The starting design was a nanobody of 118 residues, modelled against a helical patch of an HPt domain-containing protein from Noviherbaspirillum autotrophicum. All structures and binding outcomes described here came from computation, and none was measured.

Target sequence: MREDSAPALGADAGACAEELDVVRGMFGAAFAELATLYRNDGMPRIESLRHAGAARDCAHVAKIAHALGGSSISIGASGLALLCKELELCAKAGELGDFGTRLAAIETEYGRISRKLQAMLQADTIDNGMTFKQQG

Starting nanobody, numbered sequentially like the target: EVQLVESGGGLVQPGGSLRLSCAASDYTSGILAMGWYRQAPGKGREFVAAIIRTDLKFYADSVKGRFTISRDNSKNTVYLQMNSLRAEDTAVYYCAALTRLPPLKIYWGQGTQVTVSS

Backbone model:
Amino acid sequence: MREDSAPALGADAGACAEELDVVRGMFGAAFAELATLYRNDGMPRIESLRHAGAARDCAHVAKIAHALGGSSISIGASGLALLCKELELCAKAGELGDFGTRLAAIETEYGRISRKLQAMLQADTIDNGMTFKQQG
Amino acid sequence: EVQLVESGGGLVQPGGSLRLSCAASDYTSGILAMGWYRQAPGKGREFVAAIIRTDLKFYADSVKGRFTISRDNSKNTVYLQMNSLRAEDTAVYYCAALTRLPPLKIYWGQGTQVTVSS
């Protein structure tokens, strides 16, 4: 009798999670600050992006997409960074016909990254509270 | 691959200053962040400071106000100005670079010894 389990899907899904963990490794204890800044800045940028796109303000869309993309690279969110770069290039070309679709994809991926970062920060807080405070 | 060349370590008295430098050899790989870690004898490697592509800077609480990270215009050389050095700053200091070579990866230098001693 043979049981061949399907390969864990986590290998492909883990690639993005691994990038966030690599960045956490680079920043150590300072990762909490980097992640908090990313989350605090991201929602206002997405809201501004929505308004700029509704106004068909290509220059403003390009600026916001550039800023969000840069922040996403820095935290290790390469998929989101790519979505932002594609939108930036379209906006620079004056082409916002598919803006709604692009914004929806950016919002979905930002939400996923933001929730992952929140979970990582909560885990660090519990660990620090239980183990970091040694006597003396 | 990316190679990191560190310099500037040495022996210094408490209250003294040192400046560490680290140059990355591979400018085409896309360096996303550079920084410094340190390891004292018998201890684990500890984050000291990092700077990301947008020039935002991060510091461990133990060095805030005393150490300053910066980089040159090429963004491939990073510096750590260490002022008001204390005995507990004694460690091997390692340069680190976060790069997007497939895969996203941290490269480490060989380390440079900093000794703060009377």
């Amino acid at each position: 009798m043979r049981e061949d389990s399907a390969p864990a899907l986590g290998a492909d899904a883990g690639a993005c999670a691994e990038e966030l963990d690599v960045v956490r490794g680079m920043f150590g204890a300072a990762f909490a600050e980097l992640a908090t800044l990313y989350r605090n800045d991201g929602m206002p940028r997405i809201e501004s992006l929505r308004h700029a796109g509704a106004a068909r303000d290509c220059a403003h869309v390009a600026k916001i997409a550039h800023a969000l993309g840069g922040s996403s690279i820095s935290i290790g969110a390469s998929g989101l960074a790519l979505l932002c770069k594609e939108l930036e290039l379209c906006a620079k070309a004056g082409e916002l016909g598919d803006f709604g679709t692009r914004l929806a994809a950016i919002e979905t991926e930002y939400g996923r990254i933001s929730r992952k970062l929140q979970a990582m920060l909560q885990a660090d807080t519990i660990d620090n509270g239980m183990t970091f405070k040694q006597q003396g | 691959e990316v190679q990191l060349v560190e310099s500037g370590g040495g022996l210094v008295q408490p209250g003294g200053s040192l400046r560490l430098s680290c140059a990355a050899s591979d400018y085409t790989s896309g360096i996303l962040a550079m920084g410094w870690y340190r390891q004292a004898p018998g201890k684990g490697r500890e984050f000291v400071a990092a700077i990301i592509r947008t020039d935002l800077k991060f510091y461990a609480d133990s060095v805030k106000g005393r150490f300053t990270i910066s980089r040159d215009n090429s963004k491939n050389t990073v510096y750590l100005q260490m002022n008001s050095l204390r005995a507990e700053d004694t460690a091997v200091y390692y340069c680190a670079a976060l790069t997007r070579l497939p895969p996203l990866k941290i490269y480490w230098g060989q380390g440079t010894q900093v000794t703060v001693s009377s």

The target's Phe27 lay among the binder's Ala33, Phe47, Ala50, Ile52 and Phe58, and Phe58 also covered the target's Ala30, Glu33, Leu34 and Leu37. Framework Tyr37 hydrogen-bonded to the target backbone at Gly25, Met26 and Gly28, and joined Ala96, Leu98 and Ile106 of CDR3 around the Met26 side chain. The binder's Leu32 rested on the target's Ile73, Leu104 lay against its Glu19 and Val22, and Arg100 formed a salt bridge with Glu19.

The first round changed Leu104 to Phe and Lys105 to Gly, both in CDR3, and the variant was predicted to bind far worse. Leu104 had packed on the target's Glu19 and Val22, whereas Lys105 only grazed Val22. No reliable pose emerged. A rigid ring may have fitted badly, or glycine may have made the loop too flexible.

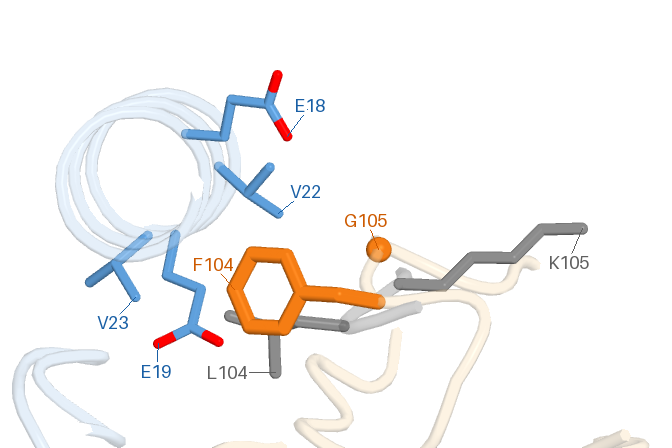
Leu104 to Phe and Lys105 to Gly near the target's Glu19 and Val22, with old side chains gray, new ones orange and target residues blue. These views use one predicted model apiece and draw its polar contacts as dashes; the text counts only contacts that most of the models share.

After Gly35 to Phe in CDR1, the binder showed a predicted gain in affinity. Glycine, having no side chain, had hardly reached the target's Met26, but the ring packed on both Met26 and Phe27, probably filling a hydrophobic gap. The binder's Trp108 took over from Ala96 and Leu98 against Met26, and Tyr37 lost its hydrogen bond to the target's Gly28. This became the best design so far.

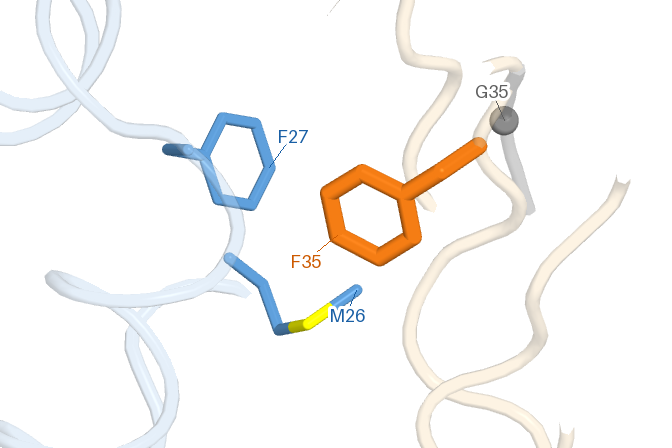
Gly35 to Phe beside the target's Met26 and Phe27, with the old binder laid onto the new pose.

Compared with that design, Leu32 to Val in CDR1 bound far worse in the prediction and was dropped. The leucine had rested on the target's Ile73. The shorter valine variant had no dependable pose, so its contacts could not explain the loss.

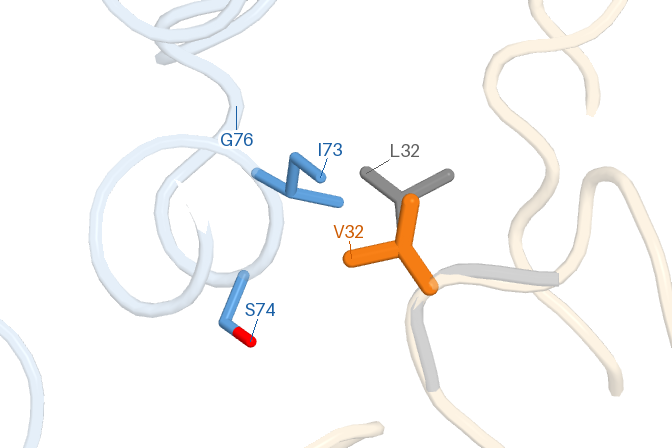
Leu32 to Val, laid onto the earlier pose near the target's Ile73 and Ser74.

A variant combining Leu56 to Val in CDR2 with Leu104 to Trp was expected to bind much less strongly than the best design so far. Leu56 had only brushed the target's Leu37, while Leu104 lay on its Glu19 and Val22. The bulky indole may have been hard to accommodate, but with the placement uncertain, neither mutation could be singled out.

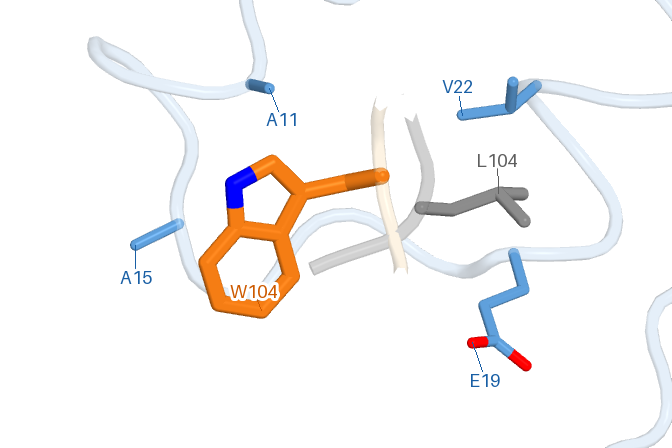
Leu104 to Trp, laid onto the earlier pose near the target's Glu19 and Val22.

Arg100 to Tyr and Leu104 to Tyr, both in CDR3, together made for a better predicted binder. Arg100 by then lay on the target's Ile73, and tyrosine kept that contact without the charge. Tyr104 packed on the target's Glu19, Val23 and Gly76 and hydrogen-bonded to the backbone of Ile73, although the binder's Ile52 lost touch with the target's Ser74. A ring bearing a hydroxyl can both cover surface and anchor itself, which may have helped, but the credit belonged to the pair. Both were carried forward.

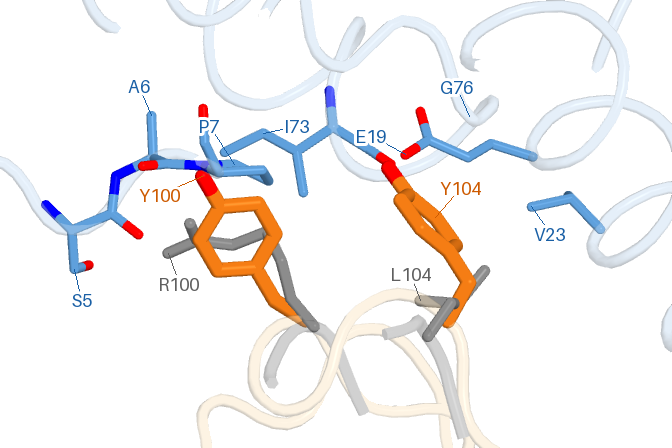
Arg100 to Tyr and Leu104 to Tyr near the target's Glu19, Val23, Ile73 and Gly76, with the old binder laid onto the new pose.

Grafting Phe58 to Ile and Tyr104 to Lys onto this design greatly loosened its modelled grip. Phe58, in CDR2, had spanned the target's Phe27, Ala30, Glu33, Leu34 and Leu37, and Tyr104 had supplied packing and a backbone hydrogen bond. No convincing pose remained, perhaps because both broad rings had gone at once.

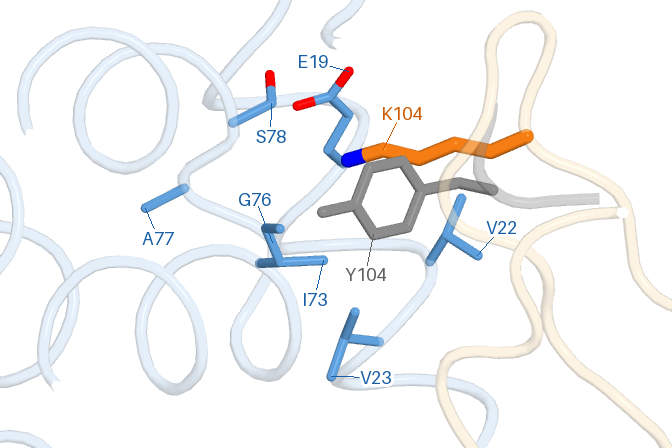
Tyr104 to Lys, laid onto the earlier pose near the target's Glu19, Val23 and Ile73.

With Leu98 to Phe and Tyr100 to Phe in CDR3, the binder was predicted to bind far worse. Phe98 added the target's Val22 to an existing contact with Val23, and Phe100 added Ser78 to Ile73. However, the binder's Tyr104 lost Val23 and its Ile106 lost Val22. The larger side chain at 98 may have displaced its neighbours, though the missing hydroxyl at 100 could also have mattered.

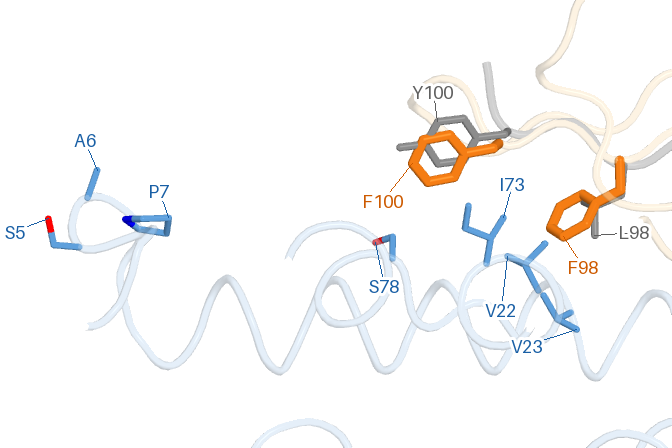
Leu98 to Phe and Tyr100 to Phe near the target's Val22, Val23, Ile73 and Ser78.

After Phe35 to Gly and Leu101 to Arg, the computed affinity fell sharply. Position 101, in CDR3, made no lasting target contact in either form. Removing the ring at 35 gave up its packing on the target's Met26 and Phe27, the pose shifted, and Ala96 and Leu98 replaced Trp108 against Met26. Because this mirrored the second round, the missing ring was the likelier cause.

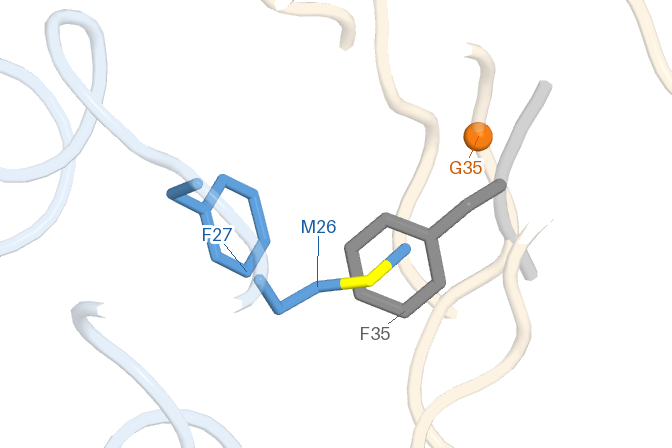
Phe35 to Gly beside the target's Met26 and Phe27.

Against the best design so far, Leu32 to Met with Tyr104 to Asn was predicted to bind about equally well. Asn104 packed on the target's Glu19 and Val22 but lacked the backbone hydrogen bond, while Met32 reached Val23 as well as Ile73. In the shifted pose, the binder's Arg53 met the target's Ile73 and Leu98 met Val22. These gains may have offset the loss of the tyrosine, but the pair was not adopted.

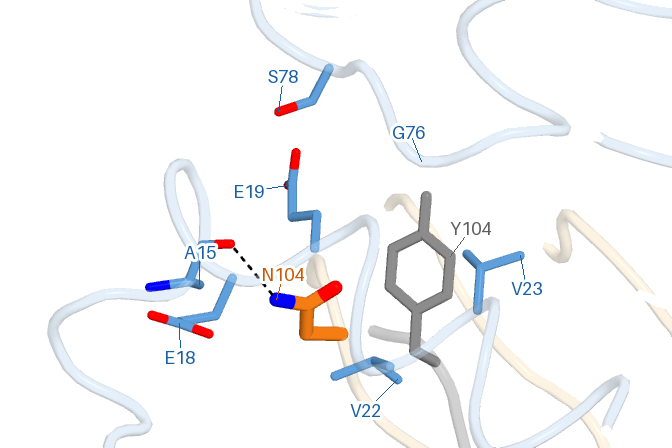
Tyr104 to Asn near the target's Glu19 and Val22.

The Ile52 to Leu variant, altered in CDR2, was expected to bind about as strongly as the best design so far. Either isomer packed on the target's Phe27, although with leucine the binder's Ala33 lost its contact with that ring. The site apparently tolerated a change in branching, and isoleucine stayed.

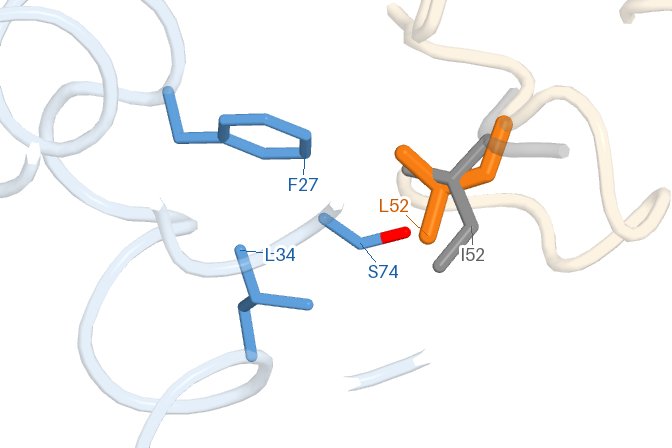
Ile52 to Leu beside the target's Phe27, Leu34 and Ser74.

Arg53 to Ser in CDR2, together with Tyr104 to Glu, made for a worse binder in the model. Ser53 gained a hydrogen bond to the target's Ser74, where arginine had only skimmed Ile73. Glu104 held no stable contact, however, and as the pose moved, the binder's Tyr100 came off Ile73. Repulsion from the target's Glu19 may have kept the new carboxylate away.

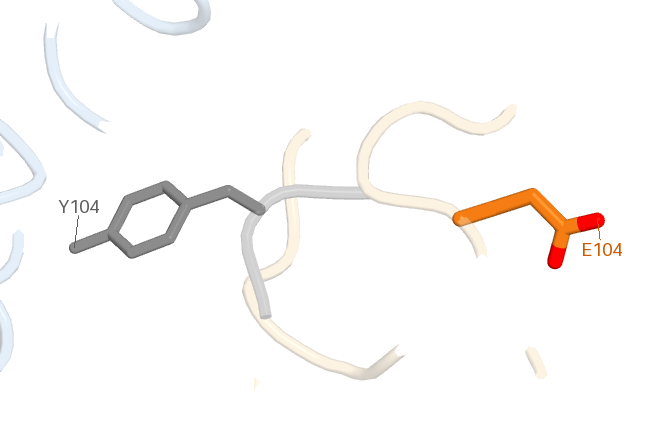
Tyr104 to Glu, with the old binder laid onto the new pose and no target residue near enough to draw.

Introducing Leu56 to Ala and Tyr104 to Trp severely weakened the predicted grip. The binder adopted a different pose, with Ala56 on the target's Gln134 rather than near Leu37, and Trp104 on its Gly70 and Ile73. The contact with Glu19 and the backbone hydrogen bond were gone. Tryptophan at 104 had again accompanied a large loss, though each time alongside a mutation at 56.

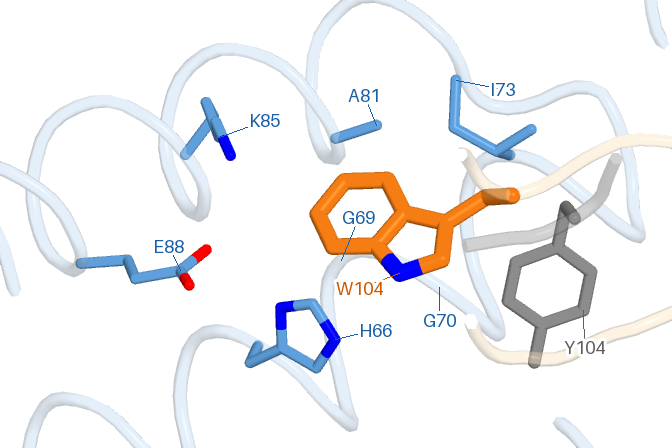
Tyr104 to Trp near the target's Gly70 and Ile73, with the old binder laid onto the new pose.

With Leu32 to Arg and Tyr104 to Arg in place, the binder was expected to bind far worse. Arg32 still lay on the target's Ile73, and in a shifted pose Arg104 formed a salt bridge with Glu19 in place of the tyrosine's contacts. An exposed ion pair often yields little in water, and a charge beside the nonpolar Ile73 may have added a cost.

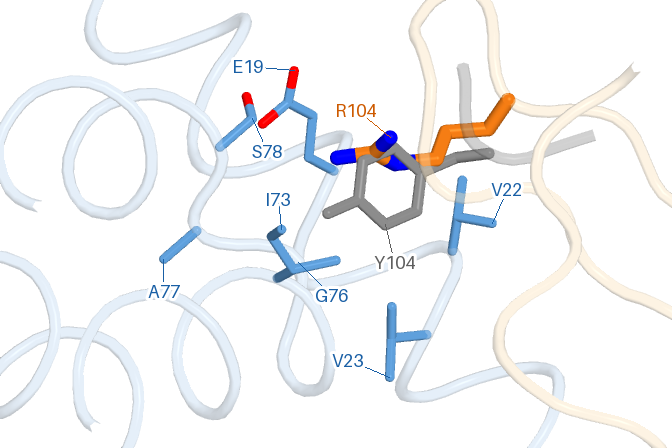
Tyr104 to Arg near the target's Glu19, Val23 and Ile73.

After Ala50 to Phe and Phe58 to Tyr in CDR2, the model indicated a large loss of affinity and gave no trustworthy pose. Both original residues had packed on the target's Phe27. A ring in place of a methyl group may have crowded that site, and the new hydroxyl at 58 may have been unwelcome near the target's Leu34 and Leu37.

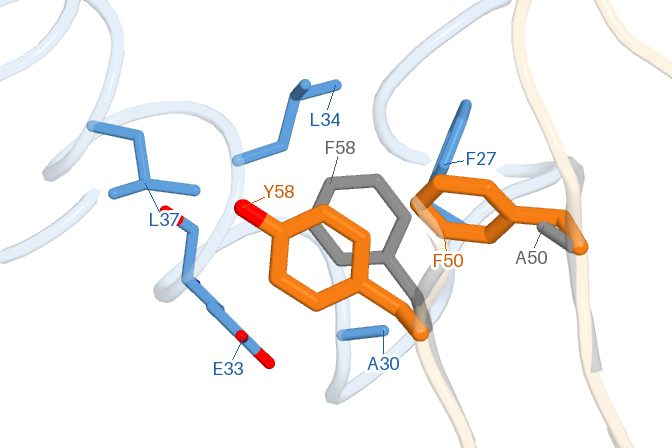
Ala50 to Phe and Phe58 to Tyr, laid onto the earlier pose near the target's Phe27, Leu34 and Leu37.

Relative to the best design so far, Ile52 to Tyr with Leu98 to Val bound far worse by prediction. Ile52 had touched the target's Phe27 and Leu98 its Val23, but the variant could not be placed with confidence. A site that accepted leucine at 52 may have lacked room for tyrosine, or valine at 98 may have fallen short.

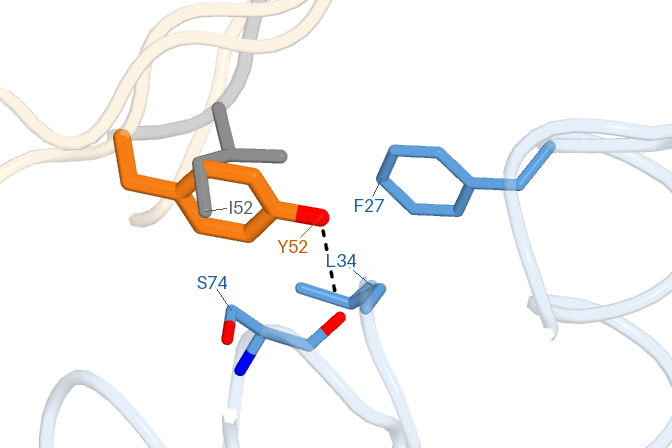
Ile52 to Tyr near the target's Phe27, Leu34 and Ser74.

A variant carrying Leu32 to Val and Lys57 to Thr was predicted to bind more strongly, and became the best design so far. Val32 packed on the target's Ser74 as well as Ile73, while the binder's Tyr100 gained Ser78 and Tyr104 lost Val23. Position 57, in CDR2, had no persistent target contact before or after. The same valine had fared very poorly in the third round, so its effect seemed to depend on context, whether Thr57 or the tyrosines since added to CDR3.

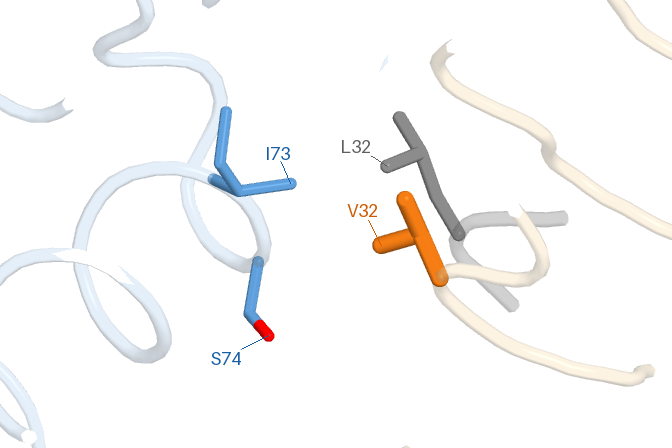
Leu32 to Val beside the target's Ile73 and Ser74.

Ala33 to Tyr and Phe35 to Arg, both in CDR1, made for a far worse predicted binder with no credible pose. Ala33 had sat against the target's Phe27, and Phe35 against Met26 and Phe27. Tyrosine may have been too large, and arginine would probably have buried a charge among nonpolar groups. Neither was kept.

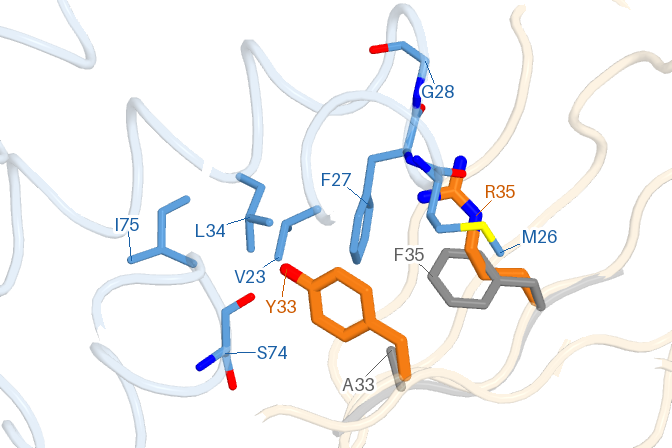
Ala33 to Tyr and Phe35 to Arg, laid onto the earlier pose near the target's Met26 and Phe27.

The best design overall therefore carried Leu32 to Val, Gly35 to Phe, Lys57 to Thr, Arg100 to Tyr and Leu104 to Tyr. Its interface was modelled with confidence, and it was predicted to bind far better than the starting design.

Final sequence: EVQLVESGGGLVQPGGSLRLSCAASDYTSGIVAMFWYRQAPGKGREFVAAIIRTDLTFYADSVKGRFTISRDNSKNTVYLQMNSLRAEDTAVYYCAALTYLPPYKIYWGQGTQVTVSS

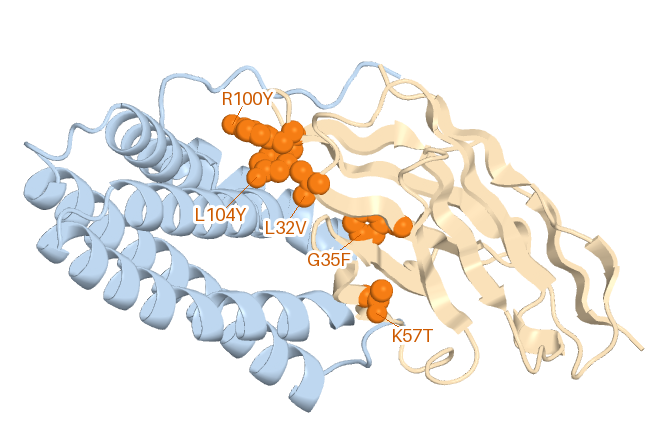
The final complex, with the target pale blue, the binder pale orange and the side chains that differ from the start as orange spheres.

The predictions favored a close hydrophobic fit around the target's Met26 and Phe27. On the binder, this meant phenylalanine at 35, the one gain traced to a single mutation, along with Phe47 and Phe58, alanine at 33 and 50, and isoleucine or leucine at 52. Tyr37 supplied backbone hydrogen bonds and, with Ile106 and Trp108, enclosed Met26. Around the target's Ile73, the predictions favored uncharged side chains: Val32 in the final context, Tyr100, and Tyr104 reaching from Glu19 to the Ile73 backbone, although asparagine at 104 was tolerated alongside Met32.

The predictions disfavored large rings at binder positions 33, 50, 52 and 98, replacement of Phe35 or Phe58, charge at 32, and charge or tryptophan at 104. These cautions came largely from paired mutations and so remained inferences. Overall, the models favored filling the open space beside Met26 and Phe27 without crowding the residues already packed there.